Q: The target is a phasin domain-containing protein from Candidatus Pacearchaeota archaeon.

Target sequence: MADEGTLATTAQVLLAIGQNASAAQILEANTNIWILMAESEMERAFGDNIGIVANYGSITAANKQWLATIAANRAAFHAINQNQNSWQLATSQSKLNVCNSIWTGFLSDLKNNKADIVADLGL

Starting minibinder: SLEEIIEKIESLLNEKKPEEAIKELKKLVKEIKSSKSPYSSIRRGAIYLQGLMAEAVADDPELVNEASDLFDELFEKINELKKSQ

Predicted starting complex, target first:
Amino acid sequence: MADEGTLATTAQVLLAIGQNASAAQILEANTNIWILMAESEMERAFGDNIGIVANYGSITAANKQWLATIAANRAAFHAINQNQNSWQLATSQSKLNVCNSIWTGFLSDLKNNKADIVADLGL
Amino acid sequence: SLEEIIEKIESLLNEKKPEEAIKELKKLVKEIKSSKSPYSSIRRGAIYLQGLMAEAVADDPELVNEASDLFDELFEKINELKKSQ
């Protein structure tokens, strides 16, 4: 099976989801959908003119890894939020809180330091 | 220092030694509460390490599960560190 996203791999999403993942949550077709959702959300957060997916080849390996974890945790958030039926409630809420804290930290970083972050990415 | 532990984990993952990297990750999780390091530097390091770890353990479900739990605990502690700073 092939990854369809640019920023994150299925393996990265699966590690963020963890051991309670259902068969549907680990299916690559579904994880690709959630990765693409995360990428769209990240593109919107950066703004229309930045193009982090389109300019991915210009980004350094270290910054690619940072973006990958942001995207993977956001994709994991979507996967867990869509189907918590196989999870104990406290466990799913704890994982959603972690995934969301990474996302809101990313949004806060952009709000406070967007120009510096965009420059550091080489964009 | 926590930064040295983070660098050691990165080195072990680049050397394809995920079991040793997980042992160092346990040390990072244990020591973060007593740290005076800025939460933002530890958070950025942890974000970087999670992506590397995911690729290193991808073929071993037991290691995936162990690493996932440790990173969840790490990020929870980073969030608590932020509140204390």
């Amino acid at each position: 099976m092939a990854d369809e996203g640019t920023l994150a791999t299925t393996a990265q999403v699966l590690l963020a989801i963890g051991q309670n993942a259902s068969a549907a949550q680990i299916l690559e077709a579904n994880t690709n959908i959630w990765i693409l959702m995360a990428e769209s959300e990240m593109e919107r957060a950066f703004g229309d003119n930045i193009g982090i997916v389109a300019n991915y080849g210009s980004i350094t390996a270290a910054n690619k890894q940072w973006l990958a974890t942001i995207a993977a945790n956001r994709a994991a958030f979507h996967a867990i939020n869509q189907n918590q039926n196989s999870w104990q409630l406290a466990t799913s809420q704890s994982k959603l809180n972690v995934c969301n804290s990474i996302w809101t930290g990313f949004l806060s970083d952009l709000k406070n330091n967007k120009a510096d972050i965009v420059a550091d990415l080489g964009l | 220092s926590l930064e040295e532990i983070i660098e050691k984990i990165e080195s072990l993952l680049n050397e394809k030694k995920p079991e040793e990297a997980i042992k160092e990750l346990k040390k990072l999780v244990k020591e973060i509460k007593s740290s005076k390091s800025p939460y933002s530097s530890i958070r950025r390091g942890a974000i970087y390490l999670q992506g590397l770890m995911a690729e290193a353990v991808a073929d071993d479900p037991e290691l995936v599960n162990e690493a996932s739990d440790l990173f969840d605990e790490l990020f929870e502690k980073i969030n608590e560190l932020k509140k204390s700073q």

A: Every structure and binding outcome here is a computer prediction, not a measurement.

Q: The first trial is S68I, in the binder's helix 4. The serine lies against the target's L15 and hydrogen-bonds to both its backbone and target K95. Tell me whether the change leaves predicted binding better or worse than the starting design's.

A: Far worse, and the model can no longer place the binder with confidence. Isoleucine has no hydroxyl to make those bonds, and its branched side chain probably crowds the target's backbone. The starting design remains the baseline.

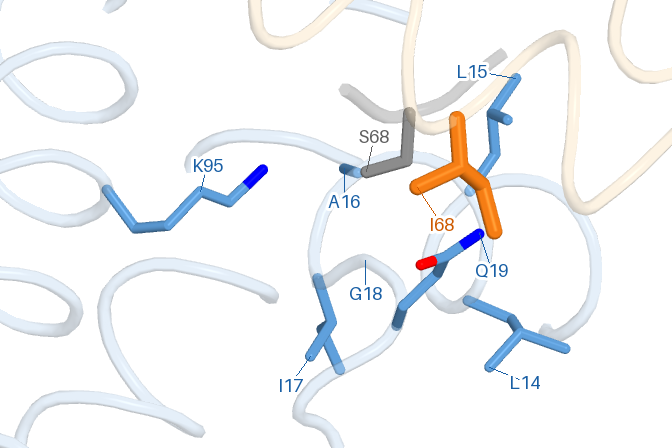
S68I near target L15, Q19 and K95, with the old side chain in gray, the new one in orange and target residues in blue. Dashes in these pictures mark polar contacts in a single prediction; the discussion ignores those that don't recur across predictions.

Q: Next is A54S, in helix 3, where the alanine rests against target Q12 and L15. Is it an upgrade over the baseline?

A: Yes, a predicted upgrade, so A54S is carried forward. Serine keeps the same neighbors. Binder E55 switches its hydrogen bond from target T9 to Q65, and binder Q50 loses its bond to target N73. A small polar group may suit this partly polar spot, but the contacts don't clearly explain the gain.

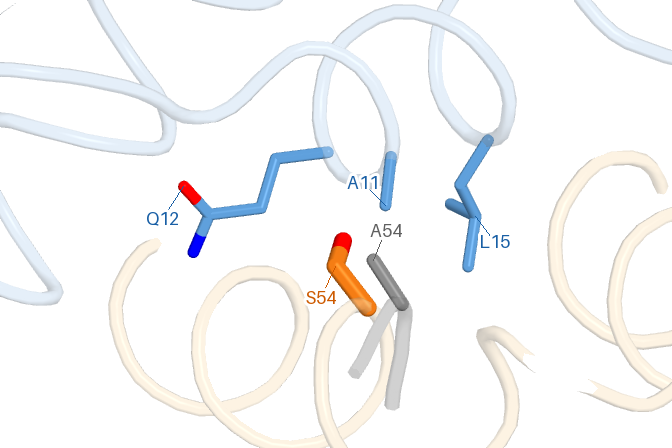
A54S beside target A11, Q12 and L15.

Q: The new serine sits against target Q12 and L15. How does S54Y look for binding?

A: Very poor: predicted binding deteriorates sharply, and no reliable arrangement of the two chains emerges. Alanine and serine both fit here, so the likely problem is a ring too large for the space between binder and target. Serine stays.

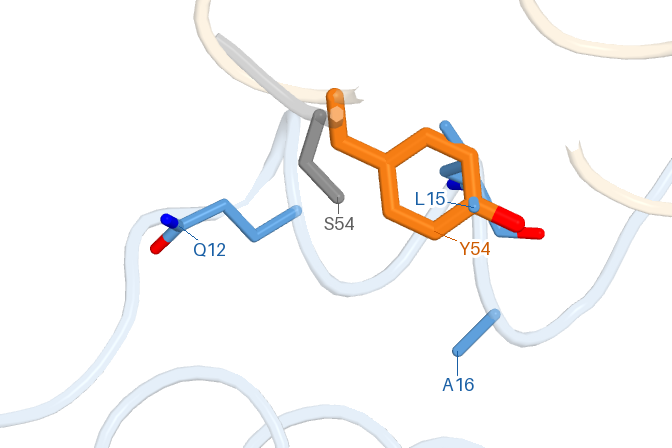
S54Y overlaid on the earlier design's pose, with target Q12, L15 and A16.

Q: Binder A67, in helix 4, only grazes target L15. Does A67I leave binding better or worse than the baseline?

A: Far worse in the prediction, with the binder's placement now uncertain. So light a contact explains little. Isoleucine may disturb the packing between the binder's own helices, which would shift the face they present to the target.

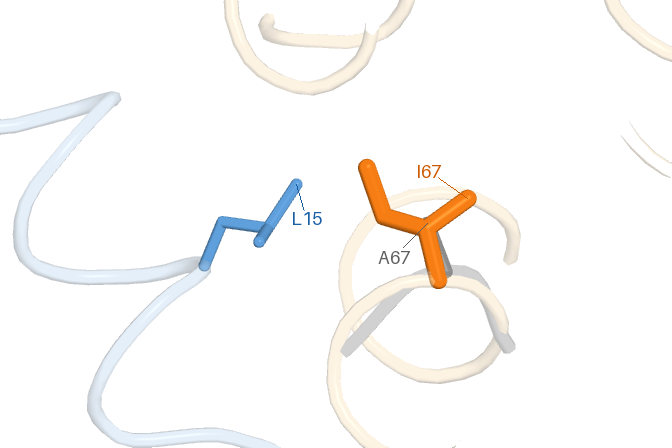
A67I overlaid on the earlier design's pose, near target L15.

Q: Binder E55, in helix 3, hydrogen-bonds to target Q65. Is E55L an upgrade?

A: No, it's a large predicted downgrade, and the model finds no convincing complex. Leucine's side chain cannot hydrogen-bond, so the change presumably leaves the glutamine's amide facing a greasy group instead of a polar partner.

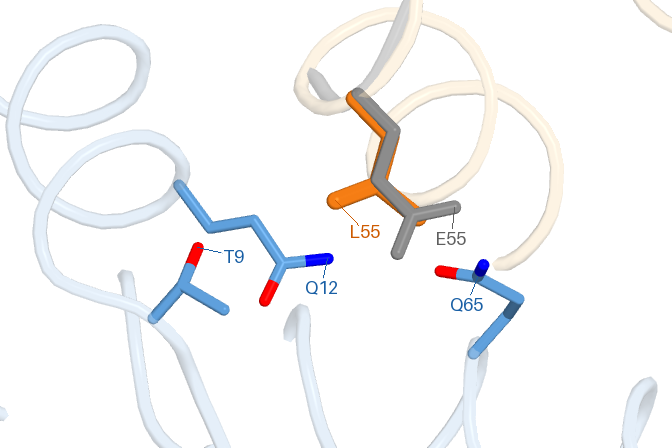
E55L overlaid on the earlier design's pose, with target T9, Q12 and Q65.

Q: Binder Q50, also in helix 3, nestles against target L15 and T69. How does Q50F look?

A: Poor; modelled binding falls a long way. The ring keeps both neighbors and adds target A16, while binder M53 reaches target L15 and binder S54 bonds to target Q12. However, binder R44 loses a salt bridge with target D120. The rigid ring may nudge the helix out of its preferred position, at a cost the added contacts don't repay.

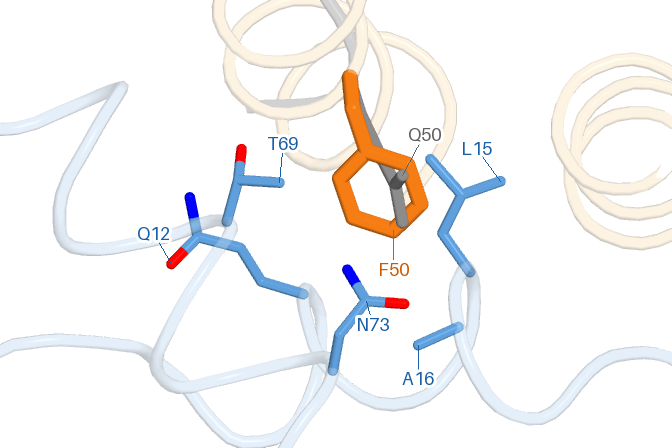
Q50F among target L15, A16, T69 and N73.

Q: Back to binder E55 and its hydrogen bond with target Q65. Tell me whether E55I binds better or worse than the baseline.

A: It is predicted to bind far worse, with no dependable docking position. Isoleucine differs from leucine in shape but is just as nonpolar, which points to the missing polar group as the shared problem.

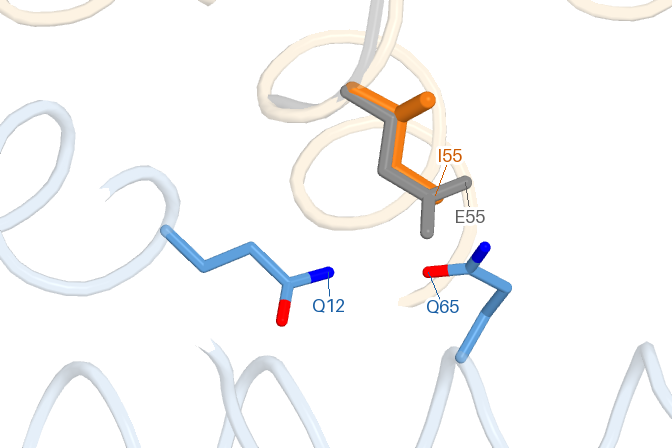
E55I overlaid on the earlier design's pose, with target Q12 and Q65.

Q: E55H replaces that same partner of target Q65 with a polar ring. Is that an upgrade?

A: No, the model makes it a steep downgrade and again cannot settle on a complex. Histidine can hydrogen-bond, so polarity alone seems insufficient. Glutamate's flexible reach, its negative charge or both probably matter, and it stays in the baseline.

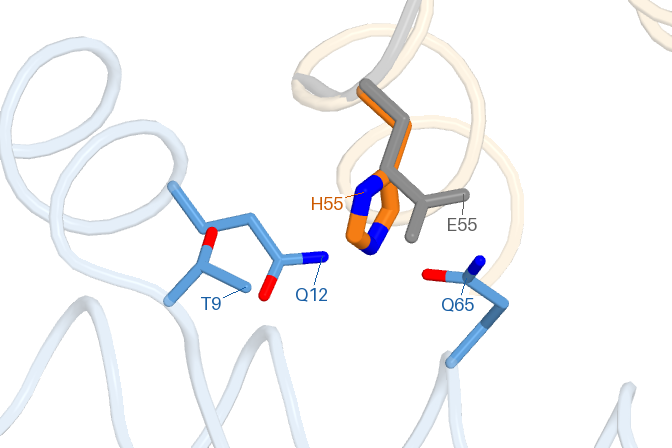
E55H overlaid on the earlier design's pose, with target T9, Q12 and Q65.

Q: Binder E62, in helix 4, makes no lasting contact with the target. How does E62D look for binding?

A: Unremarkable, with predicted binding about unchanged. Aspartate doesn't engage the target either, and shortening a side chain away from the interface while keeping its charge likely alters little. The baseline keeps glutamate.

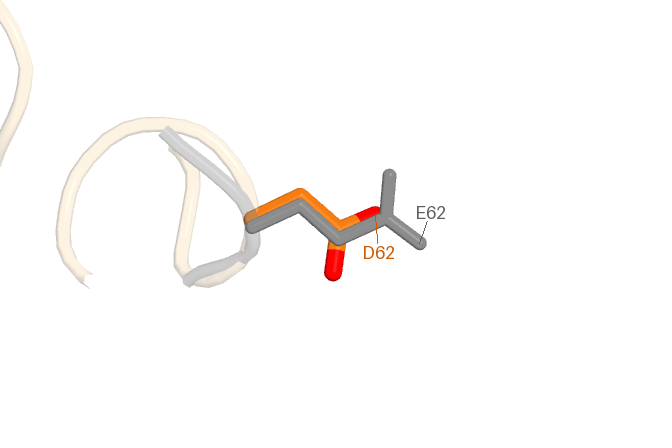
E62D, with no target residue close enough to be drawn.

Q: Farther along helix 4, binder N79 hydrogen-bonds to target S101. Tell me whether N79K leaves the binder holding the target better or worse than the baseline does.

A: Worse, according to the prediction. Lysine only brushes S101, and the hydrogen bond is gone. Asparagine's short amide seems well matched to the distance to that serine, whereas a long, flexible lysine may carry its charged tip past it.

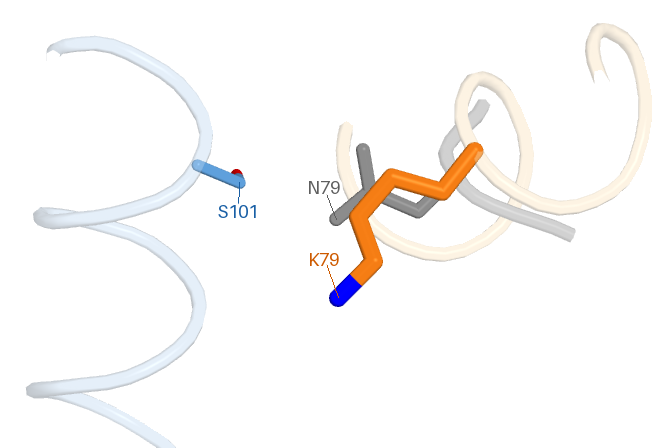
N79K beside target S101.

Q: Binder G51, in helix 3, makes a backbone hydrogen bond to target T69. Is G51H an upgrade over the baseline?

A: No, it's a major downgrade in computed binding, and the binder has no trustworthy position on the target. Glycine has no side chain, which lets a helix come very close to its partner. A histidine ring would probably hold the two apart.

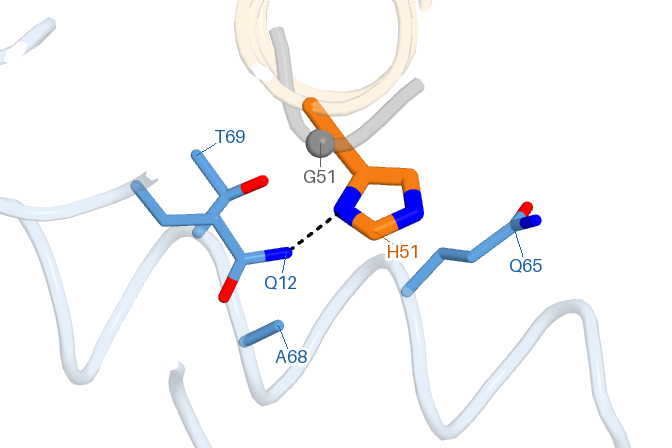
G51H near target Q12, Q65, A68 and T69.

Q: How does G51Q look, with a more flexible side chain where the glycine's backbone meets target T69?

A: Very poor as well: predicted binding drops steeply, and the model again offers no secure fit. Since both a ring and a flexible chain fare badly, lack of room is the likeliest reason. Glycine stays.

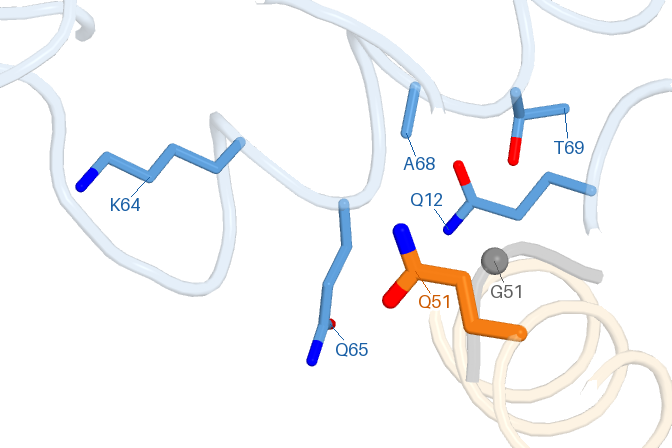
G51Q near target Q12, Q65, A68 and T69.

Q: Binder R43, in helix 3, lies against target G105 and forms a salt bridge with target D109. Tell me whether R43Q leaves binding better or worse.

A: Far worse, as modelled. Shorter and uncharged, glutamine loses the salt bridge and only skims target S101, I102 and G105. Binder Q50 regains its bond to target N73, but other binder-to-target contacts disappear: R44 with D120, S54 with L15, and S68 with K95. Such scattered losses suggest that the arginine helps position the whole binder.

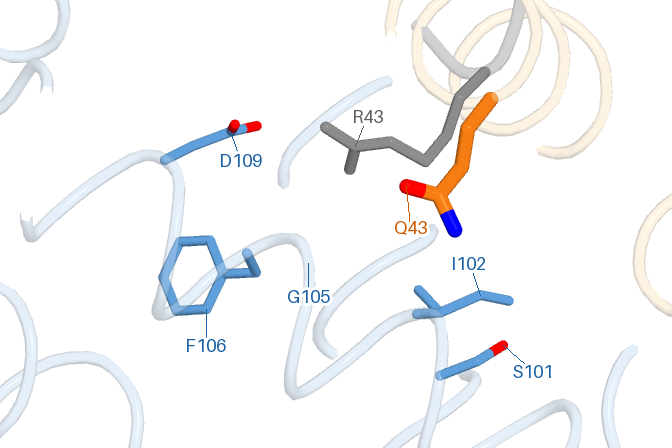
R43Q with target S101, I102, G105 and D109.

Q: Binder V57, in helix 3, makes only glancing contact with target L15. Is V57F an upgrade?

A: No, the prediction is a sideways move. Phenylalanine finds no consistent target contact, although binder S54 and the backbone of binder G51 gain hydrogen bonds to target Q12. The position probably lies at the rim, where a ring can point away harmlessly. The baseline keeps valine.

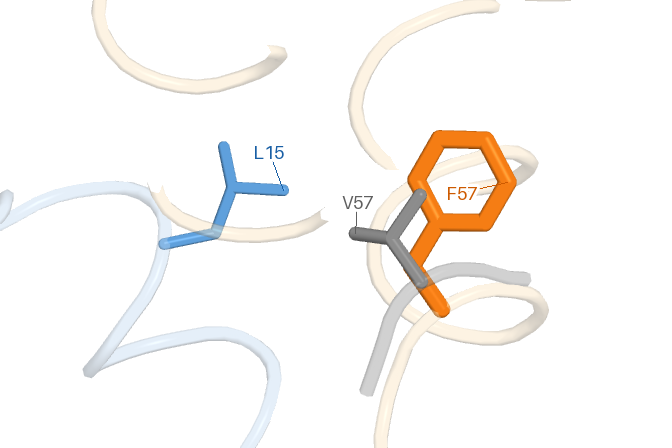
V57F near target L15.

Q: Binder D72, in helix 4, lies against target K95 and forms a salt bridge with it. How does D72M look?

A: Promising: predicted binding improves, and D72M joins A54S in the baseline. Methionine rests on target K95 and V98, while the salt bridge and binder S68's hydrogen bond to K95 both go. A lysine's stem is hydrocarbon, and covering it along with the valine is plausibly worth more than a charge pair that must compete with water.

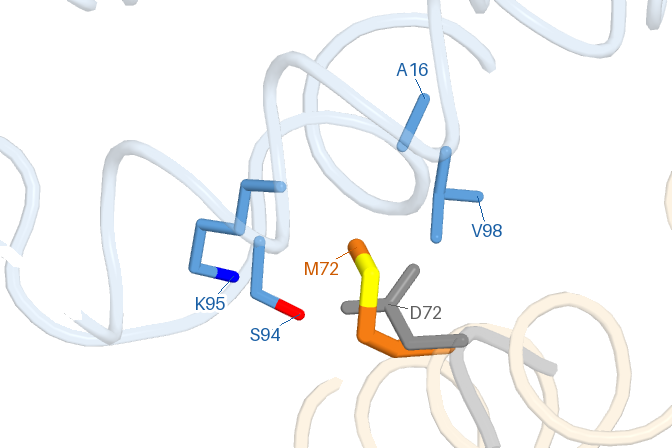
D72M with target S94, K95 and V98.

Q: Binder S68 now lies against target L15 and hydrogen-bonds to its backbone. Does S68D leave binding better or worse than this baseline?

A: Far worse in the model. Aspartate touches target G18, bonds to Q19's backbone and side chain, and forms a salt bridge with K95, but it leaves L15. Binder Q50 and V64 lose L15 too. Binder E55 trades target Q65 for T9 and Q12, and binder I47 picks up target I70. Like isoleucine, aspartate lacks serine's hydroxyl to donate to the backbone, and the new polar contacts seem to draw the binder off the leucine.

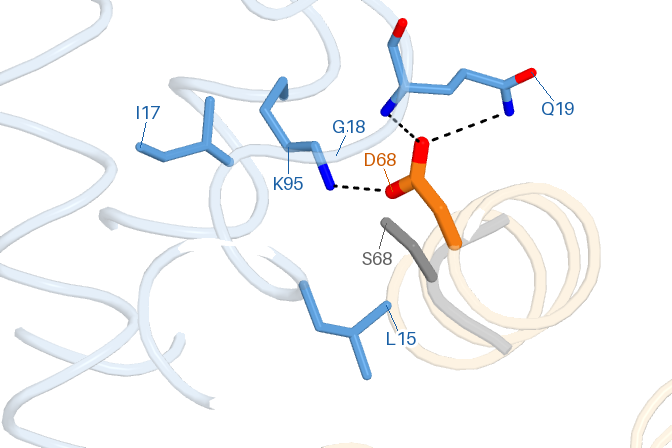
S68D with target L15, G18, Q19 and K95.

Q: Binder V64, in helix 4, sits against target L15. Is V64F an upgrade over the baseline?

A: No, predicted binding is about equal. The ring spreads over target A11, L14 and L15, and binder G51 gains a backbone hydrogen bond to target Q12. There appears to be room here, though the contacts don't explain why wider coverage brings no benefit. Valine stays.

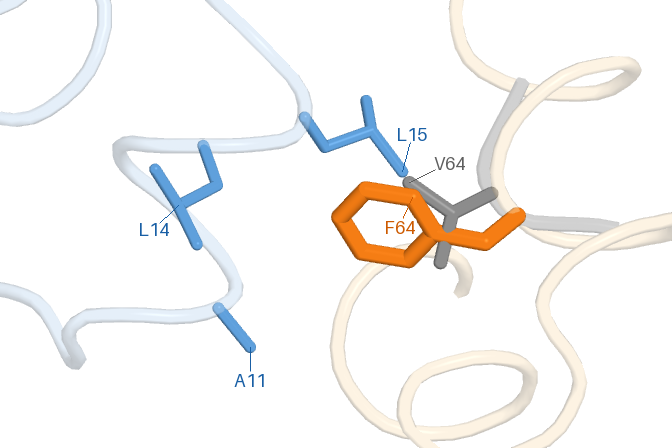
V64F against target A11, L14 and L15.

Q: Which design is the best overall?

A: The one carrying A54S+D72M. It is predicted to bind far better than the starting design, and its interface is modelled with confidence.

Final sequence: SLEEIIEKIESLLNEKKPEEAIKELKKLVKEIKSSKSPYSSIRRGAIYLQGLMSEAVADDPELVNEASDLFMELFEKINELKKSQ

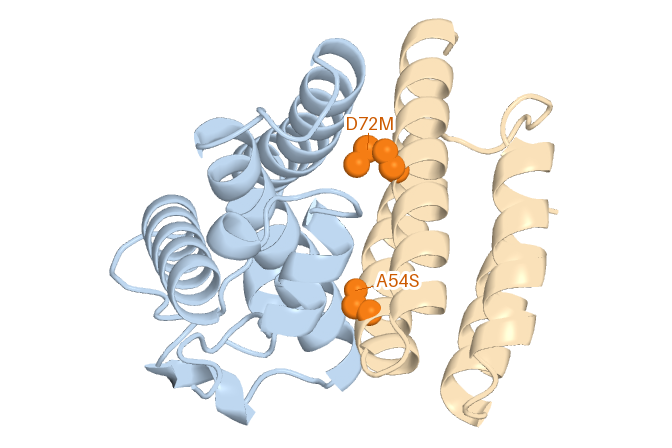
The whole final complex, with the target in pale blue, the binder in pale orange and the side chains that differ from the start as orange spheres.

Q: What does this target want from a binder?

A: The predictions favor a close fit by helices 3 and 4, with small residues where the chains come nearest. That means glycine at binder position 51 against target T69, serine at 54 against target Q12 and L15, and serine at 68 for L15's backbone. Alanine is also preferred to isoleucine at 67.

Around these, they favor polar side chains with the reach to meet a particular partner: arginine at 43 for target D109, glutamate at 55 for target Q65 and asparagine at 79 for target S101, with glutamine at 50 lying across target L15 and T69. At 72, methionine over target K95 and V98 does better than aspartate. Binder I47 on target W66, Y48 on target A62 and Q65, and F75 on target V98 and I102 supply further packing, though no trial tests them.

The predictions argue against adding bulk at 50, 51, 54 or 67, giving up the charges at 43 and 55, or pursuing new polar contacts at the expense of target L15. Positions 57, 62 and 64 tolerate the changes tried without gaining from them, and a larger set of contacts does not by itself mean better predicted binding.